The target is a DUF1805 domain-containing protein: MLIEQIPLENGCVLGLRFEMQKYPLLVIRAEKGFLMCGYLNISAAEALGDTAAKVKGVQNFEDMLKTTVVEVTKFAGELGIEIGMTGREAMEKMC

The starting nanobody, numbered sequentially along its chain: ELQLVESGGGLVQAGGSLTVSCAASGFKSGIYALGWSRQAPGKERELVAGIDSFGNAEYADTVKGRFTISRDNAKNTLYLQMNSLKPEDTAMYYCARIEYDPGRKRYEAVYWGQGTQVTVSG

Predicted starting complex, target first:
């Protein structure tokens, strides 16, 4: 398991990497919410009332920040996070 | 609806400089990554420069050190400053919306405008 601080423009966020079998489980968490990889379920996050966004196909934190968000929860939408923005822009809004 | 309108193309002599620009409109919210693709006669379209919403730029090896991409988010305008132009830089230049493909580890153009012609003589 790897935990890494990732500096962004609006704050520092926390990256979590856990090695599964072929691909890592990846999460980047800020004060207001988190960005998930393809292993996690956005519908579960929605049901729990989380502020969350999802990217797919990623293998490291750099991929997560560069890749386009494909799903958002209601509360992420209230922060101005939208499908089509990068994971970095989404994380900046969650700081 | 996203619209990308290029301008500033023209004829320039080898060794010269030219800036092309792109007026972007129709963003819903947020700021997309943008770039410049070019297509020379008989060649495939090539993404030569890209820039994300935070100003981080990437360049194709063929233009690195000669071309500079920049954006003005307040004016929704994208620029490509081209210096030390060569005849092989002759192409139609397209402003593009780009997206990162994590499987290929590179940006790809996913939408582009009508283009502006750049012709380098000599």

All structures and changes in binding described here are predicted, not measured.

## Variant 1: P102E

Pro102, in the binder's CDR3 loop, rests against target Gly57, Asp63 and Thr67. Does P102E make this binder stickier?

Result: No, it is predicted to be far less sticky, so the starting design remains the current lead. No reliable pose emerges. Losing the rigid ring may loosen the loop, and target Asp63 may repel glutamate.

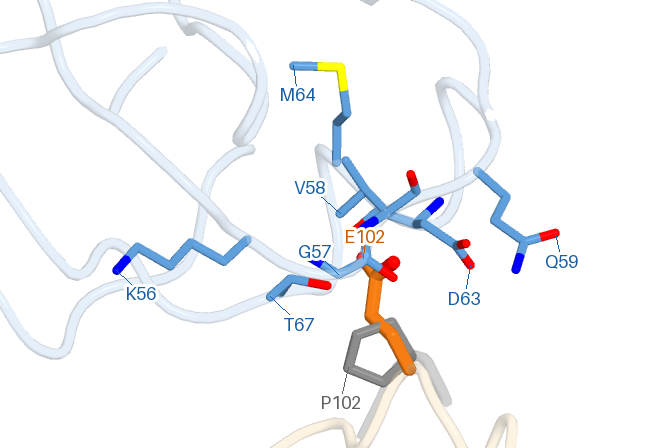
P102E overlaid on the earlier pose, with the old side chain gray, the new one orange and target residues, including Gly57, Asp63 and Thr67, blue. Here and below, any dashes link polar atoms that lie close in one sampled model; a bond that most other predictions lack is treated as absent in the text.

## Variant 2: S53H, F54H, Y100E

In CDR2, Ser53 grazes target Glu89, and Phe54 lies against target Arg88, Glu89 and Glu92. CDR3's Tyr100 leans on target Asp63 and Lys66. S53H, F54H and Y100E: keep or toss?

Result: Toss; predicted binding worsens sharply. The pose is uncertain, perhaps because two aromatic contacts are disturbed at once.

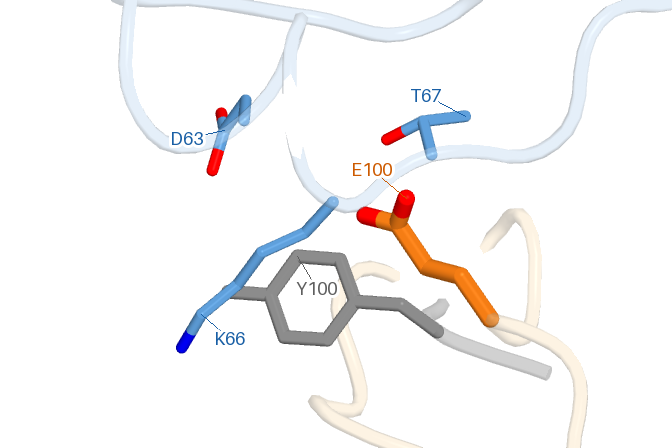
Y100E overlaid on the earlier pose, beside target Asp63, Lys66 and Thr67.

## Variant 3: S53H

Does S53H alone, at the binder's light contact with target Glu89, improve binding?

Result: No, it is predicted to bind worse. There is no dependable pose; histidine may be too bulky here.

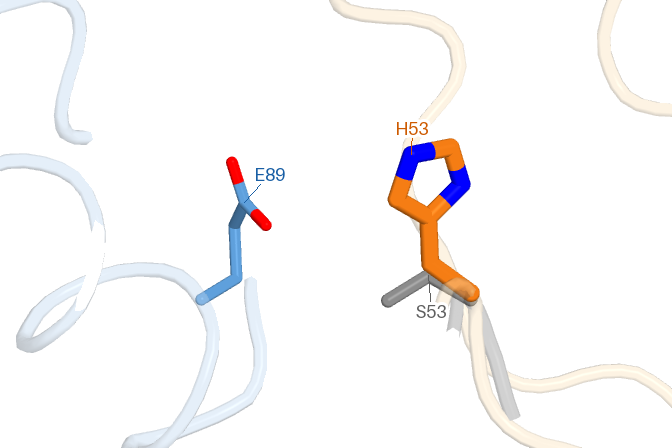
S53H beside target Glu89.

## Variant 4: G30I

Gly30, in CDR1, only just reaches target Glu89. Does G30I make the binder stickier?

Result: No, it is modelled as less sticky. Its placement is unresolved, and the loop may need glycine's small size or flexibility.

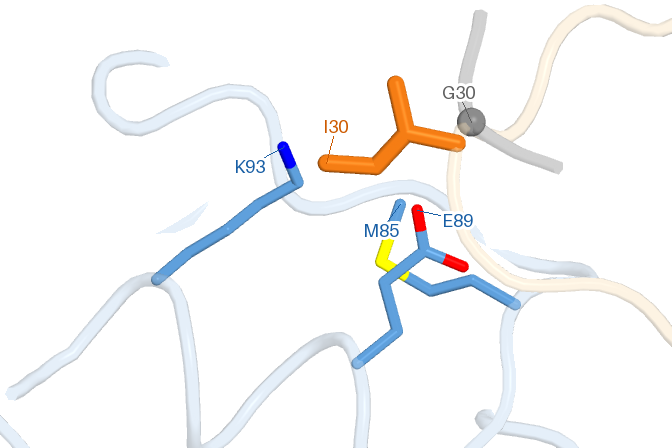
G30I overlaid on the earlier pose, near target Met85, Glu89 and Lys93.

## Variant 5: P102N

P102N replaces the binder's proline against target Gly57, Asp63 and Thr67 with a neutral amide. Keep or toss?

Result: Toss; computed binding falls steeply. The pose is unreliable even without added charge, which suggests that the ring itself matters.

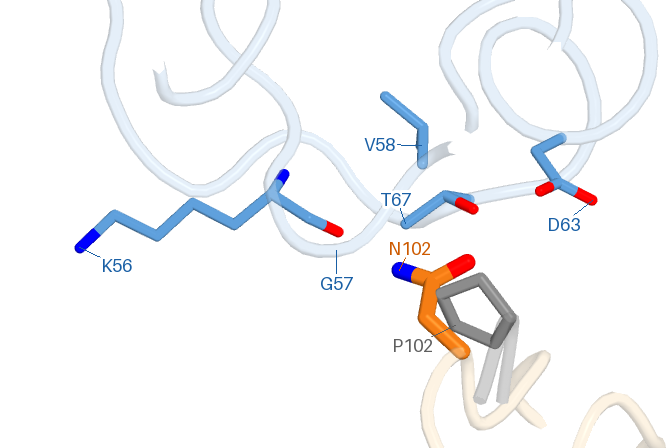
P102N overlaid on the earlier pose, near target Gly57, Asp63 and Thr67.

## Variant 6: G30I, R97K, Y100I

Binder Gly30 skims target Glu89, CDR3's Arg97 brushes target Gly84, and binder Tyr100 meets target Asp63 and Lys66. Do G30I, R97K and Y100I improve binding?

Result: No, predicted binding is weaker. No clear pose forms. G30I is already unfavorable alone, and the other mutations' effects cannot be separated.

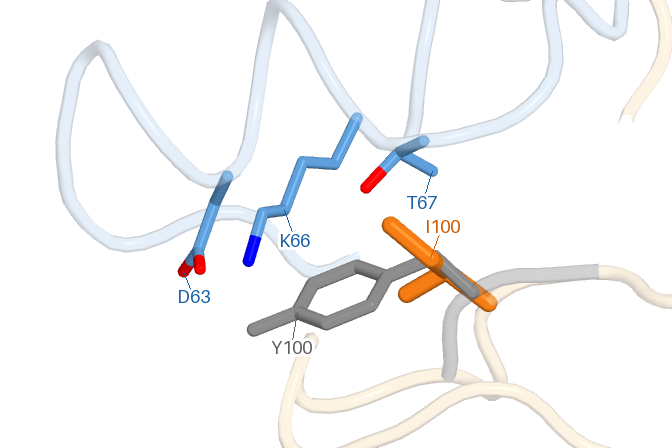
Y100I overlaid on the earlier pose, beside target Asp63, Lys66 and Thr67.

## Variant 7: Y100D, Y107D

In CDR3, Tyr100 lies on target Asp63 and Lys66, and Tyr107 grazes that lysine. Do Y100D and Y107D make the binder stickier?

Result: No, it is expected to be much less sticky. The pose is uncertain. Short aspartates probably cannot replace the rings' broad surfaces, even near a lysine.

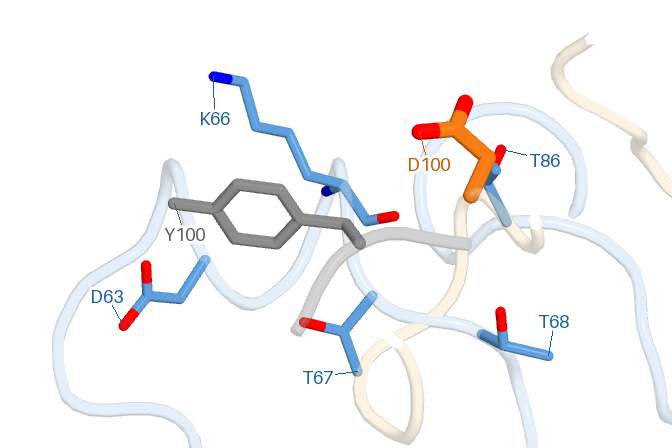
Y100D overlaid on the earlier pose, near target Asp63, Lys66 and Thr67.

## Variant 8: A33P

CDR1's Ala33 has no consistent contact with the target. A33P: keep or toss?

Result: Keep; predicted binding improves, and this becomes the current lead. Pro33 settles against target Thr86. Binder Lys28 and Tyr107 gain packing against target Glu82 and Lys66, respectively, while binder Tyr32 eases off target Gly84. Proline plausibly fills a small gap and steadies the loop.

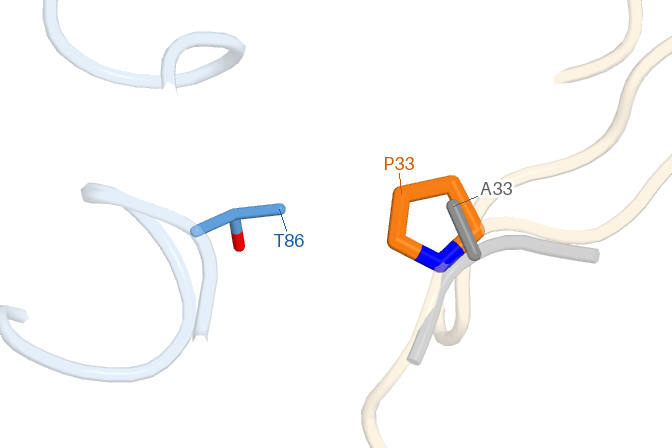
A33P beside target Thr86.

## Variant 9: R97Y

In the current lead, Arg97 hydrogen-bonds to the backbone of target Gly84. Does R97Y improve binding?

Result: No, it is predicted to bind worse. Tyrosine only brushes that glycine. Binder Lys28 loses its packing and salt bridge with target Glu82, and binder Tyr107 its packing on target Lys66. Arginine's hydrogen bond may help align these contacts.

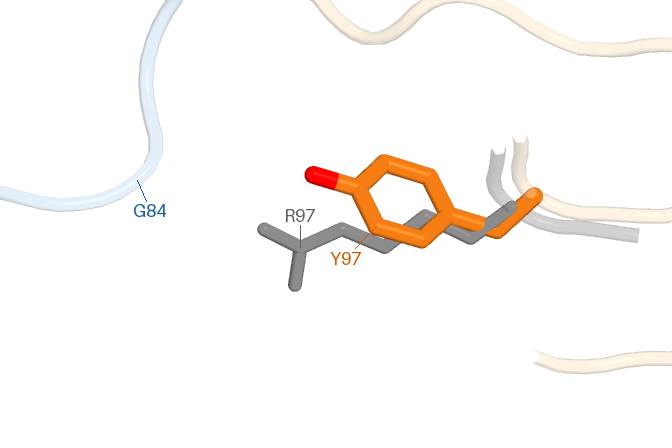
R97Y beside target Gly84.

## Variant 10: F54Y

Binder Phe54 now sits against target Glu9, Arg88, Glu89 and Glu92. Does F54Y make the binder stickier?

Result: No, it is modelled as about equally sticky, and the current lead stands. Tyrosine keeps those contacts and hydrogen-bonds to target Glu89, while binder Lys28 loses packing against target Glu82. The shared ring probably does most of the work.

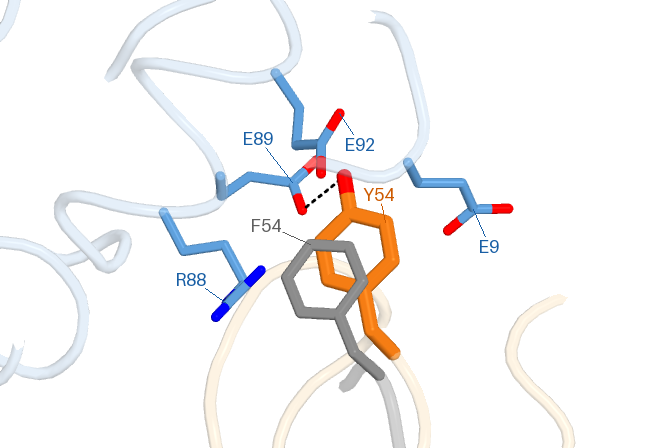
F54Y among target Glu9, Arg88, Glu89 and Glu92.

## Variant 11: E99Y, P102S

In CDR3, Glu99 skims target Thr68, and Pro102 nestles against target Gly57, Val58, Asp63 and Thr67. E99Y with P102S: keep or toss?

Result: Toss; predicted binding is far worse. No trustworthy pose results. Losing proline is the likelier cause, though neither mutation is tested alone.

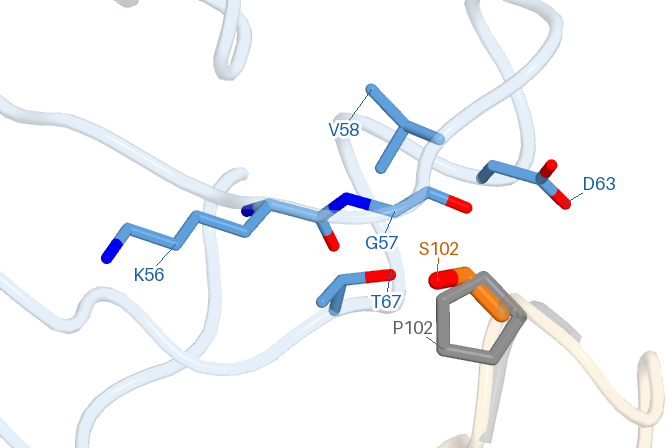
P102S overlaid on the earlier pose, near target Gly57, Val58, Asp63 and Thr67.

## Variant 12: P102Q

Does P102Q, replacing the binder's ring against target Gly57, Val58, Asp63 and Thr67, improve binding?

Result: No, computed binding is much weaker. The pose is unresolved; flexible glutamine presumably supplies neither proline's compact fit nor its backbone restraint.

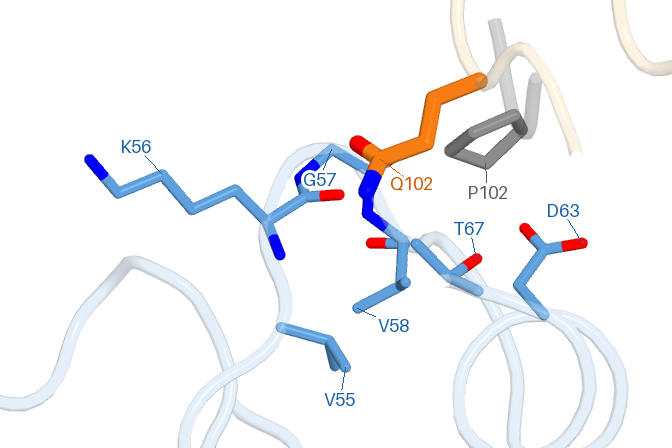
P102Q overlaid on the earlier pose, near target Gly57, Val58, Asp63 and Thr67.

## Variant 13: P33M

Binder Pro33 rests on target Thr86. Does P33M make the binder stickier?

Result: No, it is predicted to be far less sticky. It finds no reliable pose. Methionine may be too long for a space that accepts alanine and proline.

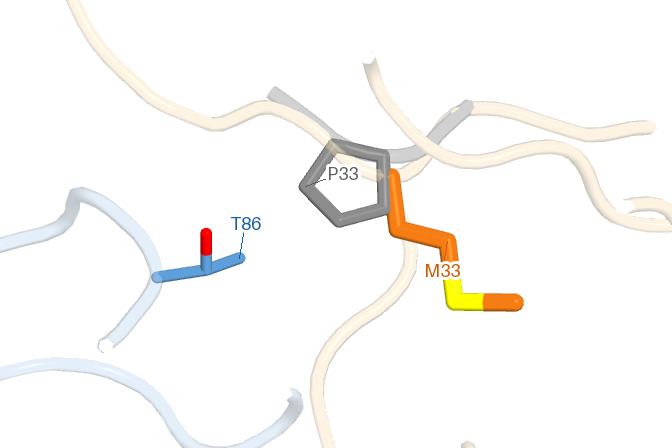
P33M overlaid on the earlier pose, beside target Thr86.

## Variant 14: K28R, N56D, K105H

CDR1's Lys28 makes packing contact and a salt bridge with target Glu82. CDR2's Asn56 lacks a steady partner, and CDR3's Lys105 forms a salt bridge with target Asp63. K28R, N56D and K105H: keep or toss?

Result: Keep; predicted binding improves, and all three enter the current lead. Arg28 retains both contacts with target Glu82 but nears the like-charged target Lys93. Asp56 gains a salt bridge to target Arg88, while His105 only grazes target Asp63. The new bridge may outweigh the lost one, but no mutation is isolated.

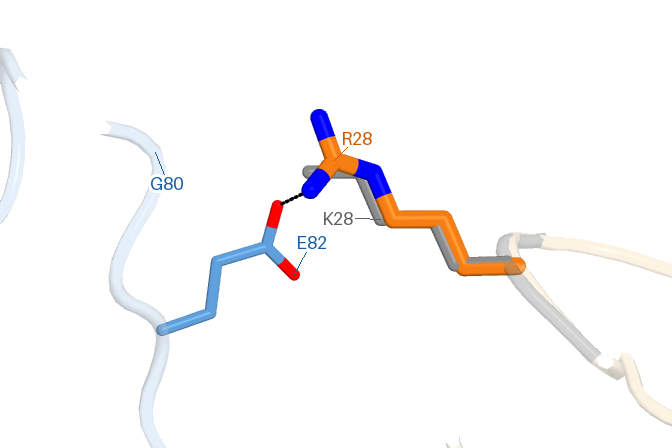
K28R beside target Gly80 and Glu82.

## Variant 15: R28K, I31R, F54Y

In CDR1, Arg28 pairs with target Glu82, and Ile31 lies against target Met85 and Glu89. Binder Phe54 covers target Arg88, Glu89 and Glu92. Do R28K, I31R and F54Y improve binding?

Result: No, modelled binding is worse. Lys28 has no steady contact, Arg31 merely brushes target Glu89, and Tyr54 trades target Glu89 for Glu9. Binder His105 gains a hydrogen bond to target Asp63, but binder Ser53 loses one to target Glu89. Since F54Y alone changes little in an earlier lead, the CDR1 mutations are the likelier cause.

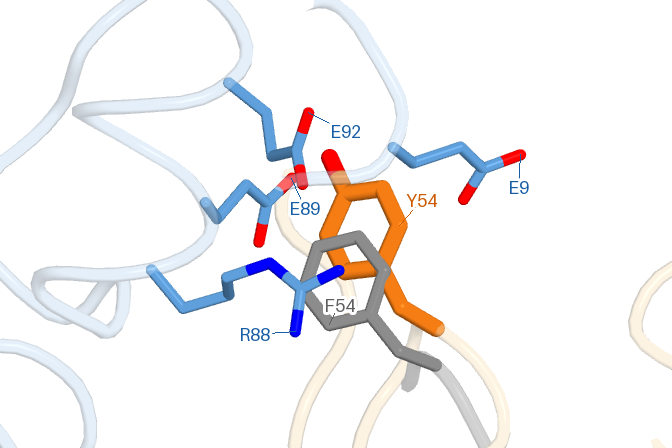
F54Y among target Glu9, Arg88, Glu89 and Glu92.

## Variant 16: H105Y

Binder His105 makes only glancing contact with target Asp63. Does H105Y make the binder stickier?

Result: No, it is expected to be far less sticky. The pose is uncertain. Tyrosine may crowd the site, but the faint original contact does not explain so large a drop.

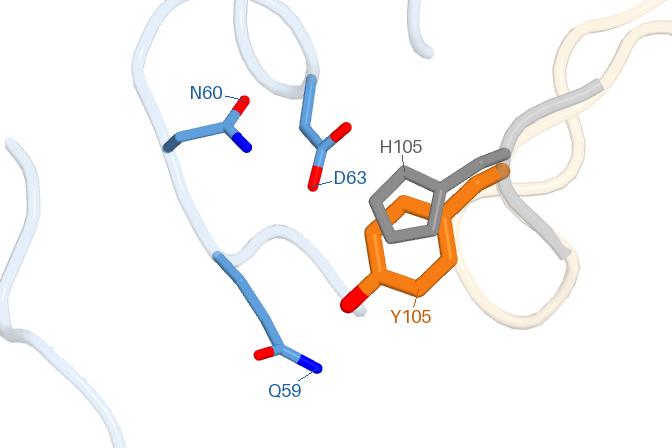
H105Y overlaid on the earlier pose, near target Gln59, Asn60 and Asp63.

## Variant 17: Y32G, H105K

CDR1's Tyr32 skims target Gly84, and CDR3's His105 just reaches target Asp63. Y32G with H105K: keep or toss?

Result: Keep; predicted binding improves, making this the current lead. The restored Lys105 lies against target Asp63 and renews their salt bridge, while Gly32 grazes target Glu89. Binder Ser29 hydrogen-bonds to target Glu82 as binder Arg28 leaves both that glutamate and target Lys93. Better charge pairing and a rearranged CDR1 may both contribute.

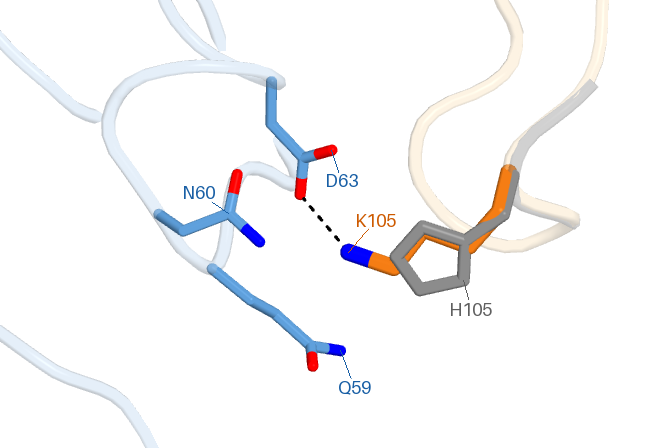
H105K beside target Gln59, Asn60 and Asp63.

## Variant 18: D56G, Y107N

Binder Asp56 forms a salt bridge with target Arg88, and binder Tyr107 leans on target Lys66. Do D56G and Y107N improve binding?

Result: No, computed binding is far worse. No dependable pose remains, plausibly because a charge pair and an aromatic contact vanish together.

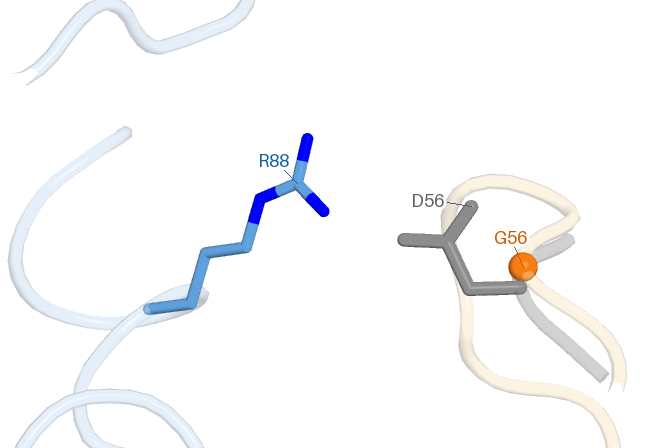
D56G beside target Arg88.

## Variant 19: E99S, P102Y

Binder Glu99 brushes target Thr68, and binder Pro102 fits against target Gly57, Val58, Asp63 and Thr67. Do E99S and P102Y make the binder stickier?

Result: No, it is predicted to be much less sticky. The pose is unresolved, as in every variant lacking this proline, though E99S may contribute.

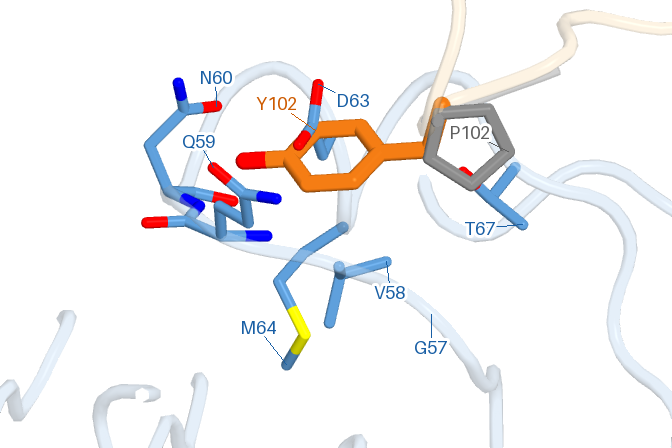
P102Y overlaid on the earlier pose, near target Gly57, Val58, Asp63 and Thr67.

## What the predictions favor

The best design is variant 17, predicted to bind far better than the start. It carries K28R, Y32G, A33P and N56D.

Its sequence: ELQLVESGGGLVQAGGSLTVSCAASGFRSGIGPLGWSRQAPGKERELVAGIDSFGDAEYADTVKGRFTISRDNAKNTLYLQMNSLKPEDTAMYYCARIEYDPGRKRYEAVYWGQGTQVTVSG

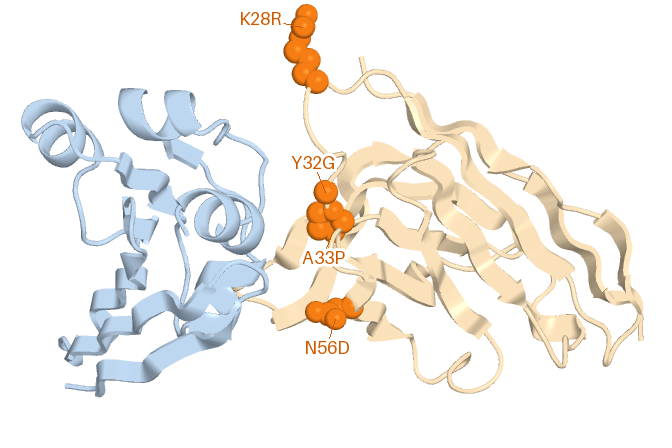
The whole final complex, with the target pale blue, the binder pale orange and side chains that differ from the start as orange spheres.

In CDR3, the predictions favor a compact, rigid Pro102 against target Gly57, Val58, Asp63 and Thr67. Around it, they favor aromatic Tyr100 and Tyr107 along target Lys66, and positive Lys105 opposite target Asp63.

In CDR2, they favor phenylalanine or tyrosine at position 54, over target Arg88, Glu89 and Glu92, and a small Ser53 that can hydrogen-bond to target Glu89. The binder's acidic Asp56 and Glu58 pair with target Arg88 and Lys66, respectively, although the first is never changed alone and the second never varied.

Elsewhere on the binder, they favor Pro33 against target Thr86, glycine over isoleucine at position 30, and arginine over tyrosine at position 97, near the backbone of target Gly84.

The predictions argue against replacing binder Pro102, adding bulky side chains at binder positions 30, 33 or 53, and placing tyrosine at 105. Combinations that swap the CDR3 tyrosines for acidic or small polar residues also fare poorly.